The target is a transposase DDE domain-containing protein from Lachnospiraceae.

Target sequence: MRQRAPKLDKHVDKDVVLCSTTNRRVSNHTTDILLQDAIPFTKNWKRIPFYKREEYRGADQICVFSINRNLYGRARRSISQLDRMDRNRLLLNVI

Starting nanobody: EVQLVESGGGLVQPGRSLTLSCAASGFTSSNTFYGWYRQAPGKQRELVAAISPTGTLYADSVKGRFTISRDNAKNSIYLQMNSLRPEDTALYYCAAIRFTIPSGFYWGQGTQVTVSS

In silico complex, binder last:
């Protein structure tokens, strides 16, 4: 009898940006909701170039959330559970 | 390749404590989140606690009673469960989130915790 080890995930060649925020509290709430819904993601704080900082109210860092493209729909539904104040501070990447 | 092996479950009386352990192998580096999830019969699997290099998260139902910790030298994650209640009865899973190919949640086999008189 032949046994095949189950694959945990399919091979995926592209992650996409889900959303970003310069607000630490919002970044933490976004992390919490994605973990609660068991959605894998990456979370990276990146420096904002000097010439763009006025666009972000003078912030020097932005937290970028990325997810596997296959999970984009689930991830969008998950973060829609954030309250309005958090959603208003979240820059959504629509694809 | 990747493995998560839970231990420490058992049958205990209400009010007692247990420590769950998870040996993690095949995972690397600072972009990995680890967590404990649980599933009671007839219920959805739910987050209990998660840990990353920058912080911890607890479900409201366990806050103040459970503590997650990580020993990087041993590649192990622990869940200290104090003041156990019958509603904590569940199959407890160690989980890892890997953000590279293959991506997704990786789960162990689970360890049973039963809190009963």
């Amino acid at each position: 009898m032949r046994q095949r080890a189950p694959k945990l995930d399919k091979h995926v060649d592209k992650d996409v940006v889900l959303c970003s925020t310069t607000n630490r509290r919002v970044s933490n709430h976004t992390t919490d909701i994605l973990l609660q819904d068991a959605i894998p993601f990456t979370k990276n704080w990146k420096r904002i170039p000097f010439y763009k900082r006025e666009e972000y109210r003078g912030a020097d860092q932005i937290c970028v959330f990325s997810i596997n493209r296959n999970l984009y729909g689930r991830a969008r539904r998950s973060i829609s559970q954030l309250d309005r104040m958090d959603r208003n501070r979240l820059l959504l990447n629509v694809i | 390749e990747v493995q998560l092996v839970e231990s420490g479950g058992g049958l205990v009386q209400p009010g007692r404590s247990l420590t769950l352990s998870c040996a993690a192998s095949g995972f690397t580096s600072s972009n990995t989140f680890y967590g404990w999830y649980r599933q009671a019969p007839g219920k959805q699997r739910e987050l209990v606690a998660a840990i990353s290099p920058t912080g911890t998260l607890y479900a409201d139902s366990v806050k103040g009673r459970f503590t997650i910790s990580r020993d990087n030298a041993k590649n192990s994650i622990y869940l200290q469960m104090n003041s156990l209640r019958p509603e904590d009865t569940a199959l407890y899973y160690c989980a890892a989130i890997r953000f590279t190919i293959p991506s997704g949640f990786y789960w162990g086999q689970g360890t049973q915790v039963t809190v009963s008189s």

All structures and binding outcomes here come from a structure prediction model, and none has been measured in an assay.

## Proline at 103

The binder's Ser103, in CDR3, has no steady target contact. What does changing serine 103 to proline do?

Prediction: The substitution is tolerated, and the starting design remains the baseline. The binder shifts and Pro103 rests against the target's His11, with no net benefit.

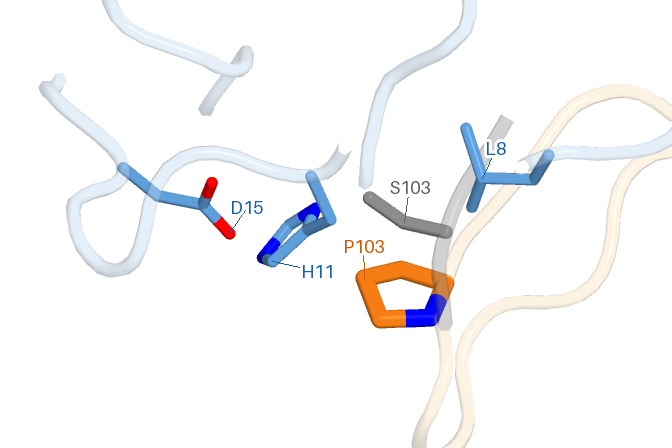
Serine 103 to proline near target Leu8, His11 and Asp15, with the old binder overlaid on the new pose, the old side chain gray, the new one orange and target residues blue. Each close-up shows one of several predicted models, with close polar atoms joined by dashes; the description keeps to bonds found in a majority of the models.

## Arginine at 106

Tyr106, also in CDR3, has no consistent partner on the target. How does tyrosine 106 to arginine fare?

Prediction: The change is neutral and is not kept. The model cannot place this variant confidently, so its contacts are unknown.

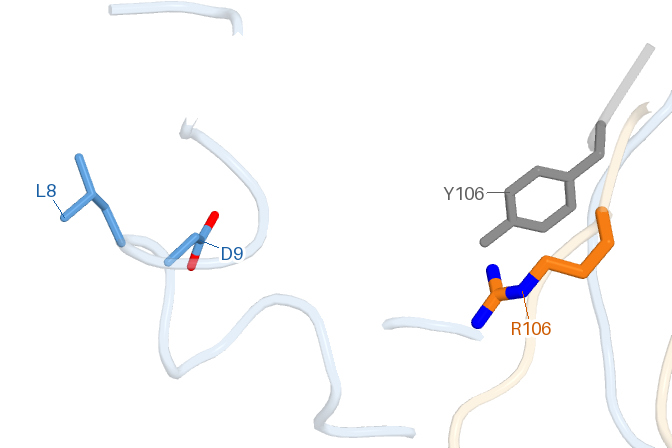
Tyrosine 106 to arginine, with target Leu8 and Asp9.

## Tyrosine at 57

In CDR2, Leu57 lies against the target's Asp32 and Leu35. What happens on changing leucine 57 to tyrosine?

Prediction: This is damaging, and leucine stays. No reliable pose emerges, but a rigid ring may fit poorly against the target's helix.

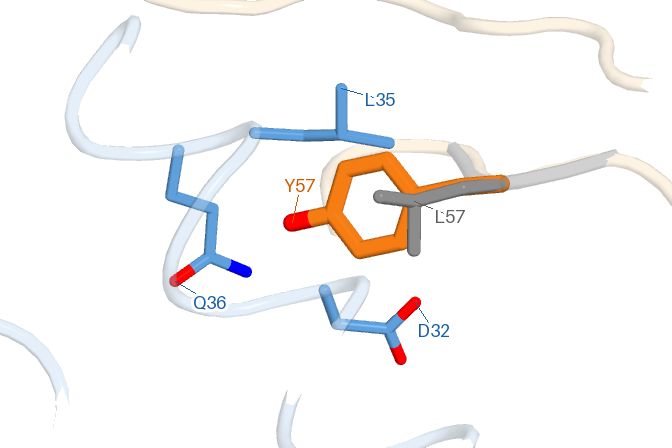
Leucine 57 to tyrosine, overlaid on the earlier pose, with target Asp32, Leu35 and Gln36.

## Aspartate at 103

The binder's Ser103 is uncharged and lacks a steady contact. Does changing serine 103 to aspartate matter?

Prediction: The negative charge is tolerated, leaving the baseline as it is. The pose is too uncertain to assign aspartate a partner.

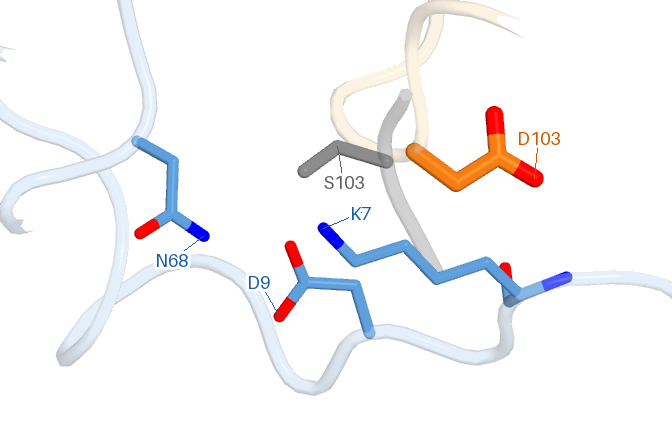
Serine 103 to aspartate, with target Lys7, Asp9 and Asn68.

## Alanine at 105

Phe105 in CDR3 covers Ala38 and Pro40 in a target loop. What follows from changing phenylalanine 105 to alanine?

Prediction: Removing the ring is tolerated, though not carried forward. Without a dependable pose, the contacts cannot explain why.

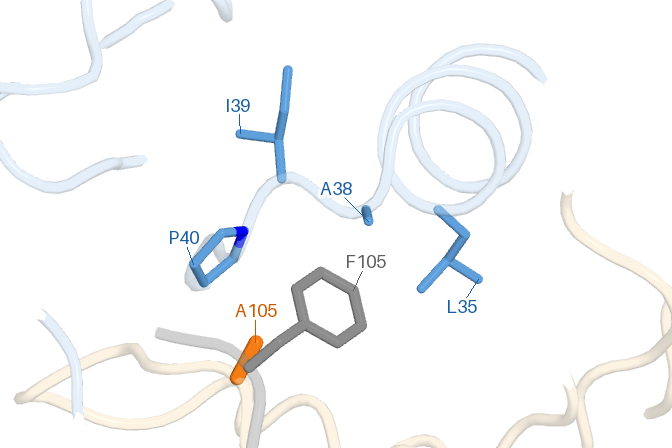
Phenylalanine 105 to alanine, with target Leu35, Ala38, Ile39 and Pro40.

## Valine at 105

What about phenylalanine 105 to valine, which replaces the same ring over target Ala38 and Pro40 with a short, branched side chain?

Prediction: This variant comes out about level with the baseline, which stands. The binder moves, and Val105 touches only the target's Pro40. The ring seems to add little in this design.

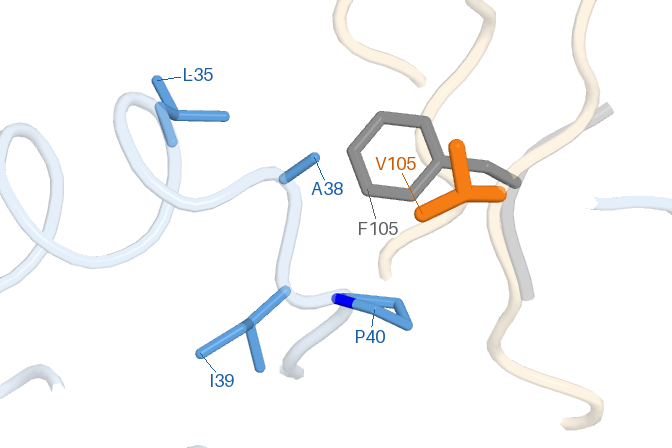
Phenylalanine 105 to valine, with target Leu35, Ala38, Ile39 and Pro40.

## Phenylalanine at 57

The binder's Leu57 meets target Asp32 and Leu35. How does leucine 57 to phenylalanine compare?

Prediction: The substitution is damaging and is set aside. Its pose is uncertain, but since tyrosine also hurts, the ring is a likelier cause than tyrosine's hydroxyl.

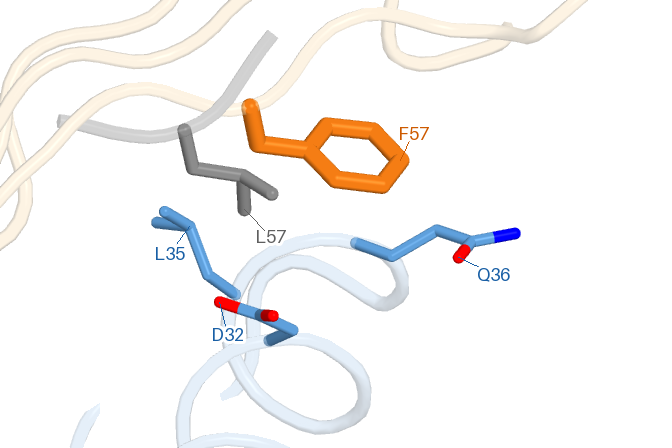
Leucine 57 to phenylalanine, with target Asp32, Leu35 and Gln36.

## Arginine at 57

What does leucine 57 to arginine do to that same contact with the target's Asp32 and Leu35?

Prediction: Arginine is tolerated but does not displace leucine. In a shifted pose, it forms a salt bridge with target Asp32, which may offset the lost hydrophobic packing.

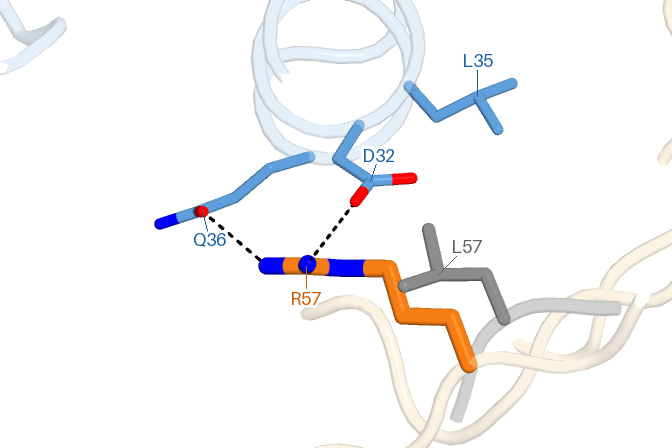
Leucine 57 to arginine, with target Asp32, Leu35 and Gln36.

## Alanine at 103

Changing serine 103 to alanine removes a hydroxyl from a CDR3 residue with no regular target contact. What is the effect?

Prediction: The substitution is advantageous, and this variant becomes the baseline. The binder repositions, with Ala103 against the target's Pro40 and Phe41. A small nonpolar side chain probably suits this patch because it fits closely without burying a polar group.

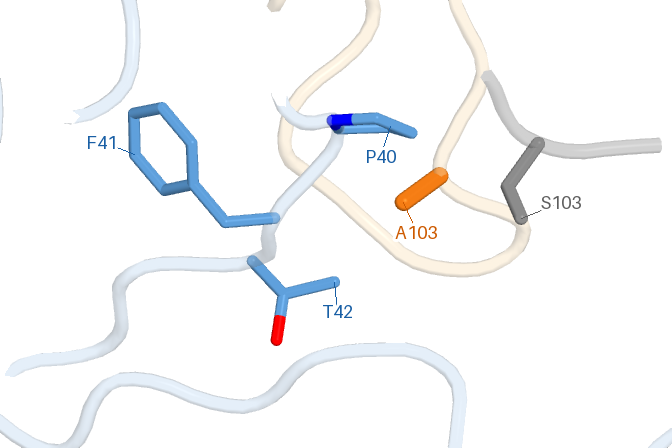
Serine 103 to alanine, with the old binder overlaid on the new pose, near target Pro40, Phe41 and Thr42.

## Threonine at 52

Ser52 in CDR2 makes no lasting contact with the target. What comes of changing serine 52 to threonine?

Prediction: The added methyl group is advantageous, and Thr52 joins Ala103 in the baseline. Thr52 only grazes target Leu35. As the pose shifts, binder Thr54 gains contact with target Asn28, while binder Phe99 leaves target Phe41. The benefit may therefore be indirect, through how CDR2 sits.

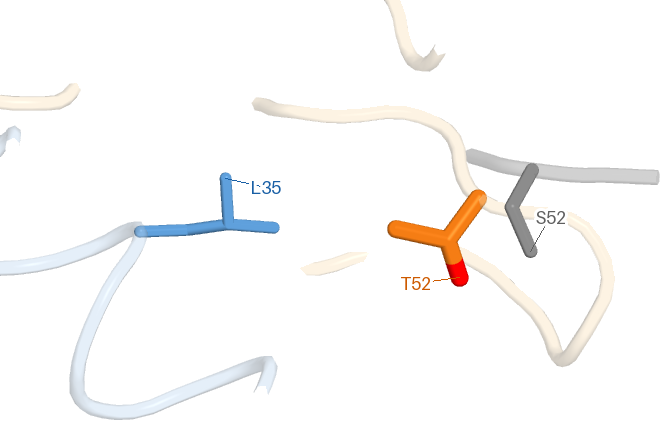
Serine 52 to threonine, with target Leu35.

## Tyrosine at 57, revisited

The binder's Leu57 now rests on target Asp32 alone. How does leucine 57 to tyrosine fare in this setting?

Prediction: It is severely damaging, so the baseline holds. Again the model finds no convincing pose, consistent with a ring fitting badly here.

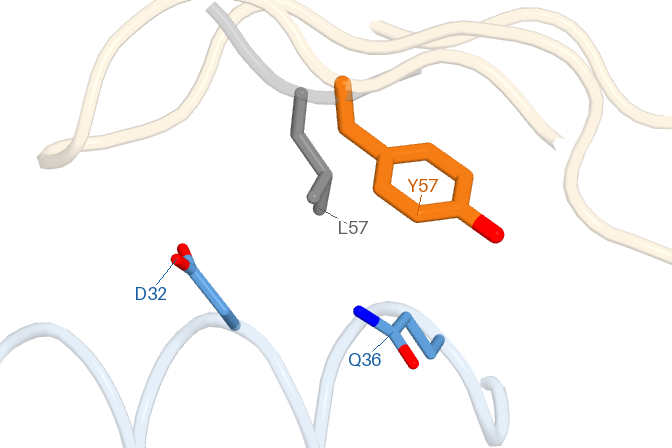
Leucine 57 to tyrosine, with target Asp32 and Gln36.

## Valine at 105, revisited

The binder's Phe105 now spans target Ala38, Ile39 and Pro40. What does phenylalanine 105 to valine do here?

Prediction: This time it is damaging, and phenylalanine stays. Valine reaches only target Pro40, and the shifted binder loses both Thr54's contact with target Asn28 and Phe99's backbone hydrogen bond to target Lys43. The ring seems to matter more once the binder sits this way.

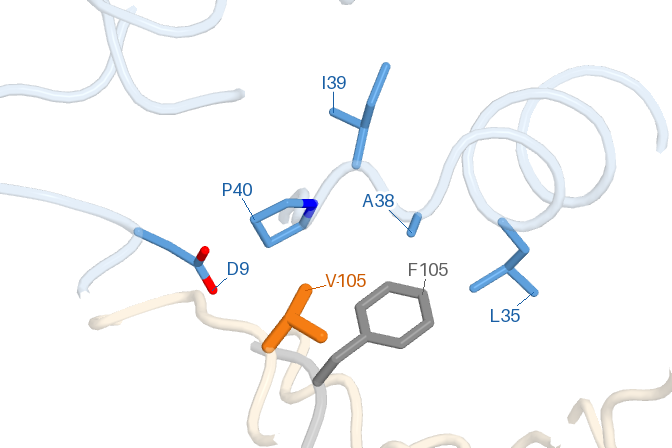
Phenylalanine 105 to valine, with target Asp9, Leu35, Ala38, Ile39 and Pro40.

## Valine at 104

Gly104 in CDR3 just brushes the target's Pro40. Does changing glycine 104 to valine make a difference?

Prediction: The extra bulk is tolerated but not adopted. Valine still only skims target Pro40. The pose changes, and binder Phe99 gains contact with target Phe41 but loses its bond to Lys43, while binder Phe33 and Ile97 leave target Leu35. These changes may roughly cancel.

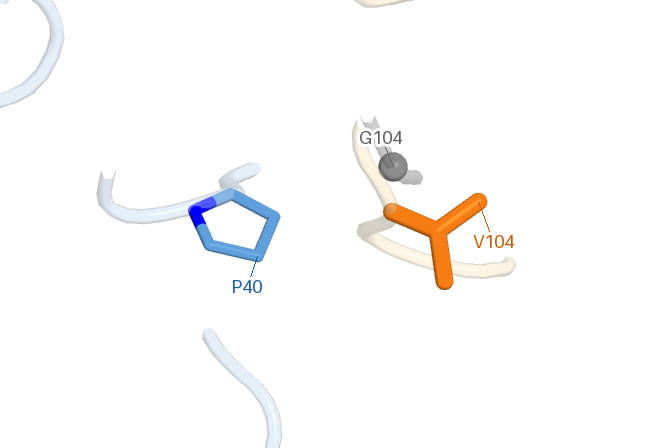
Glycine 104 to valine, with target Pro40.

## Glutamate at 57

The binder's Leu57 sits against target Asp32. What results from leucine 57 to glutamate?

Prediction: Glutamate is highly damaging and is dropped. The pose is unresolved, though repulsion from the target's negatively charged Asp32 is plausible, especially as arginine is tolerated in the starting design.

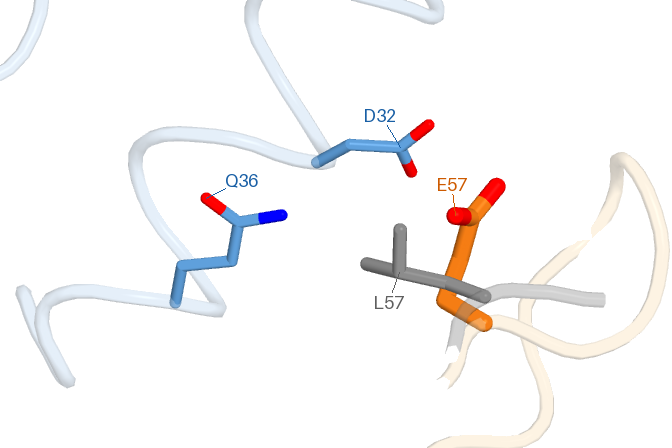
Leucine 57 to glutamate, with target Asp32 and Gln36.

## Leucine at 98

Arg98 in CDR3 makes glancing contact with the target's Phe41. What about arginine 98 to leucine?

Prediction: The swap is damaging, and arginine remains. Leucine is just as marginal a contact, and binder Phe99 even gains packing against target Phe41, so the contacts do not explain this result.

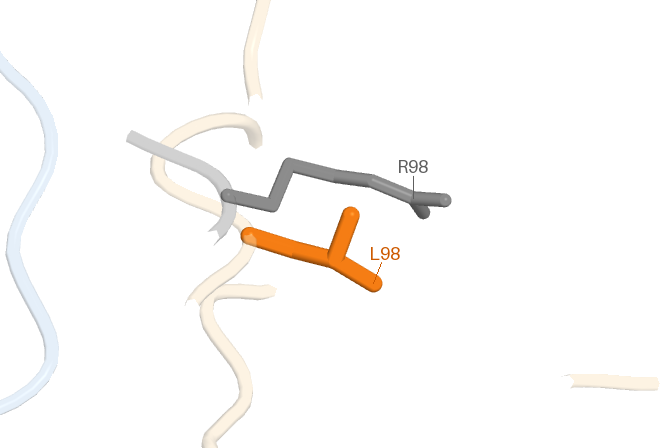
Arginine 98 to leucine, with no target residue close enough to draw.

## Glutamate at 103

In the baseline, binder Ala103 leans on target Phe41. How does alanine 103 to glutamate turn out?

Prediction: Alanine keeps its place, as the substitution is damaging. Glu103 lies against target Thr42 in a shifted pose. Binder Thr52 and Thr54 gain hydrogen bonds to target Asp32, and binder Pro53 meets target Asn28. However, the binder's Phe33, Phe99 and Phe105 lose their respective links to target Leu35, Lys43 and Ala38. A long, charged side chain probably cannot fill alanine's nonpolar spot.

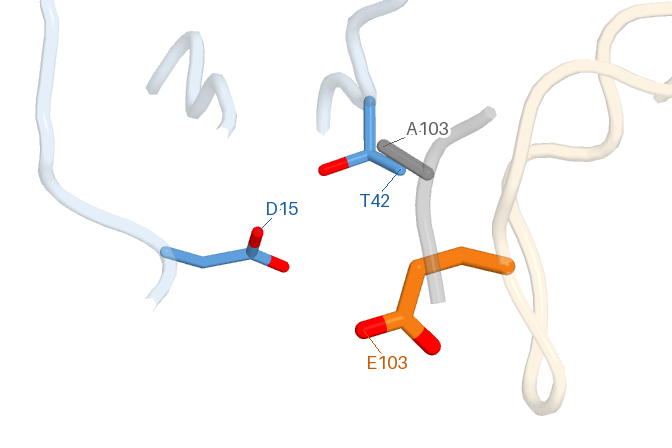
Alanine 103 to glutamate, with the old binder overlaid on the new pose, near target Asp15 and Thr42.

## Valine at 99

Phe99 in CDR3 forms a backbone-to-backbone hydrogen bond with the target's Lys43. What does changing phenylalanine 99 to valine do?

Prediction: The substitution is strongly advantageous and enters the baseline. Val99 keeps the hydrogen bond and also nestles against target Phe41, although binder Phe33 loses contact with target Thr31. Valine favors an extended backbone, so it may support the pairing with the target's strand while fitting more easily than a ring.

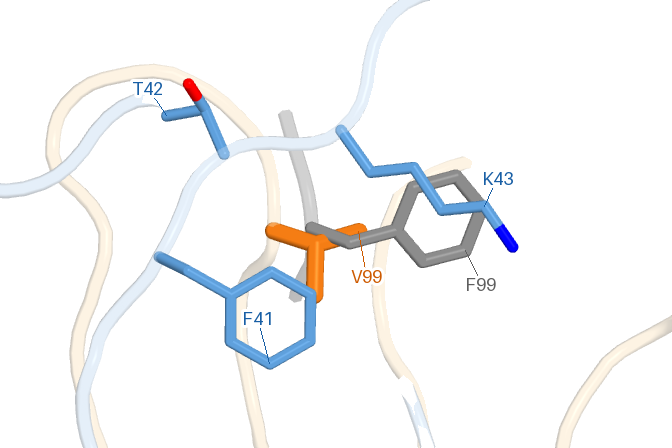
Phenylalanine 99 to valine, with target Phe41, Thr42 and Lys43.

## What this target wants

The best design combines serine 52 to threonine, phenylalanine 99 to valine and serine 103 to alanine. It is predicted to be far better than the start, with a confidently modelled interface.

Its sequence: EVQLVESGGGLVQPGRSLTLSCAASGFTSSNTFYGWYRQAPGKQRELVAAITPTGTLYADSVKGRFTISRDNAKNSIYLQMNSLRPEDTALYYCAAIRVTIPAGFYWGQGTQVTVSS

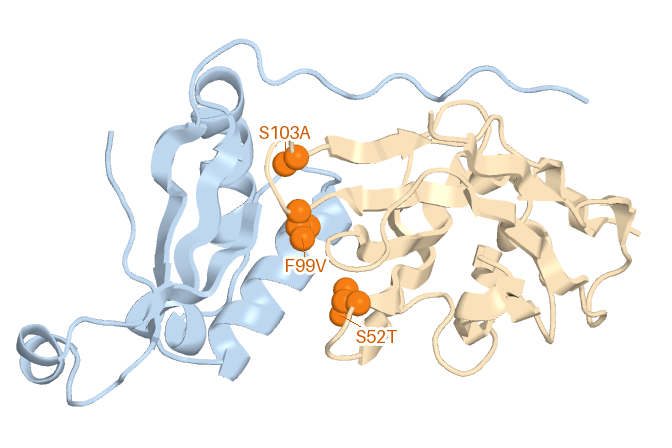
The whole final complex, with the target pale blue, the binder pale orange and side chains that differ from the start as orange spheres.

Along the target's helix, the predictions favor a largely nonpolar binder surface. Binder Phe33 and Ile97 cover target Leu35, whose backbone takes a hydrogen bond from framework Tyr37. The binder's Leu47, Thr54 and Leu57 meet target Gln36, Asn28 and Asp32, respectively. Threonine is preferred to serine at binder position 52, despite little direct contact.

Along the target's loop and strand, they favor nonpolar CDR3 side chains of particular sizes. A large ring at 105 spans target Ala38 to Pro40, while a small alanine at 103 and a compact valine at 99 share target Phe41. The valine's backbone also pairs with target Lys43.

In the binder, the predictions argue against tyrosine, phenylalanine or glutamate at 57, and, once Ala103 and Thr52 are in place, against glutamate at 103, leucine at 98 and trimming Phe105 to valine.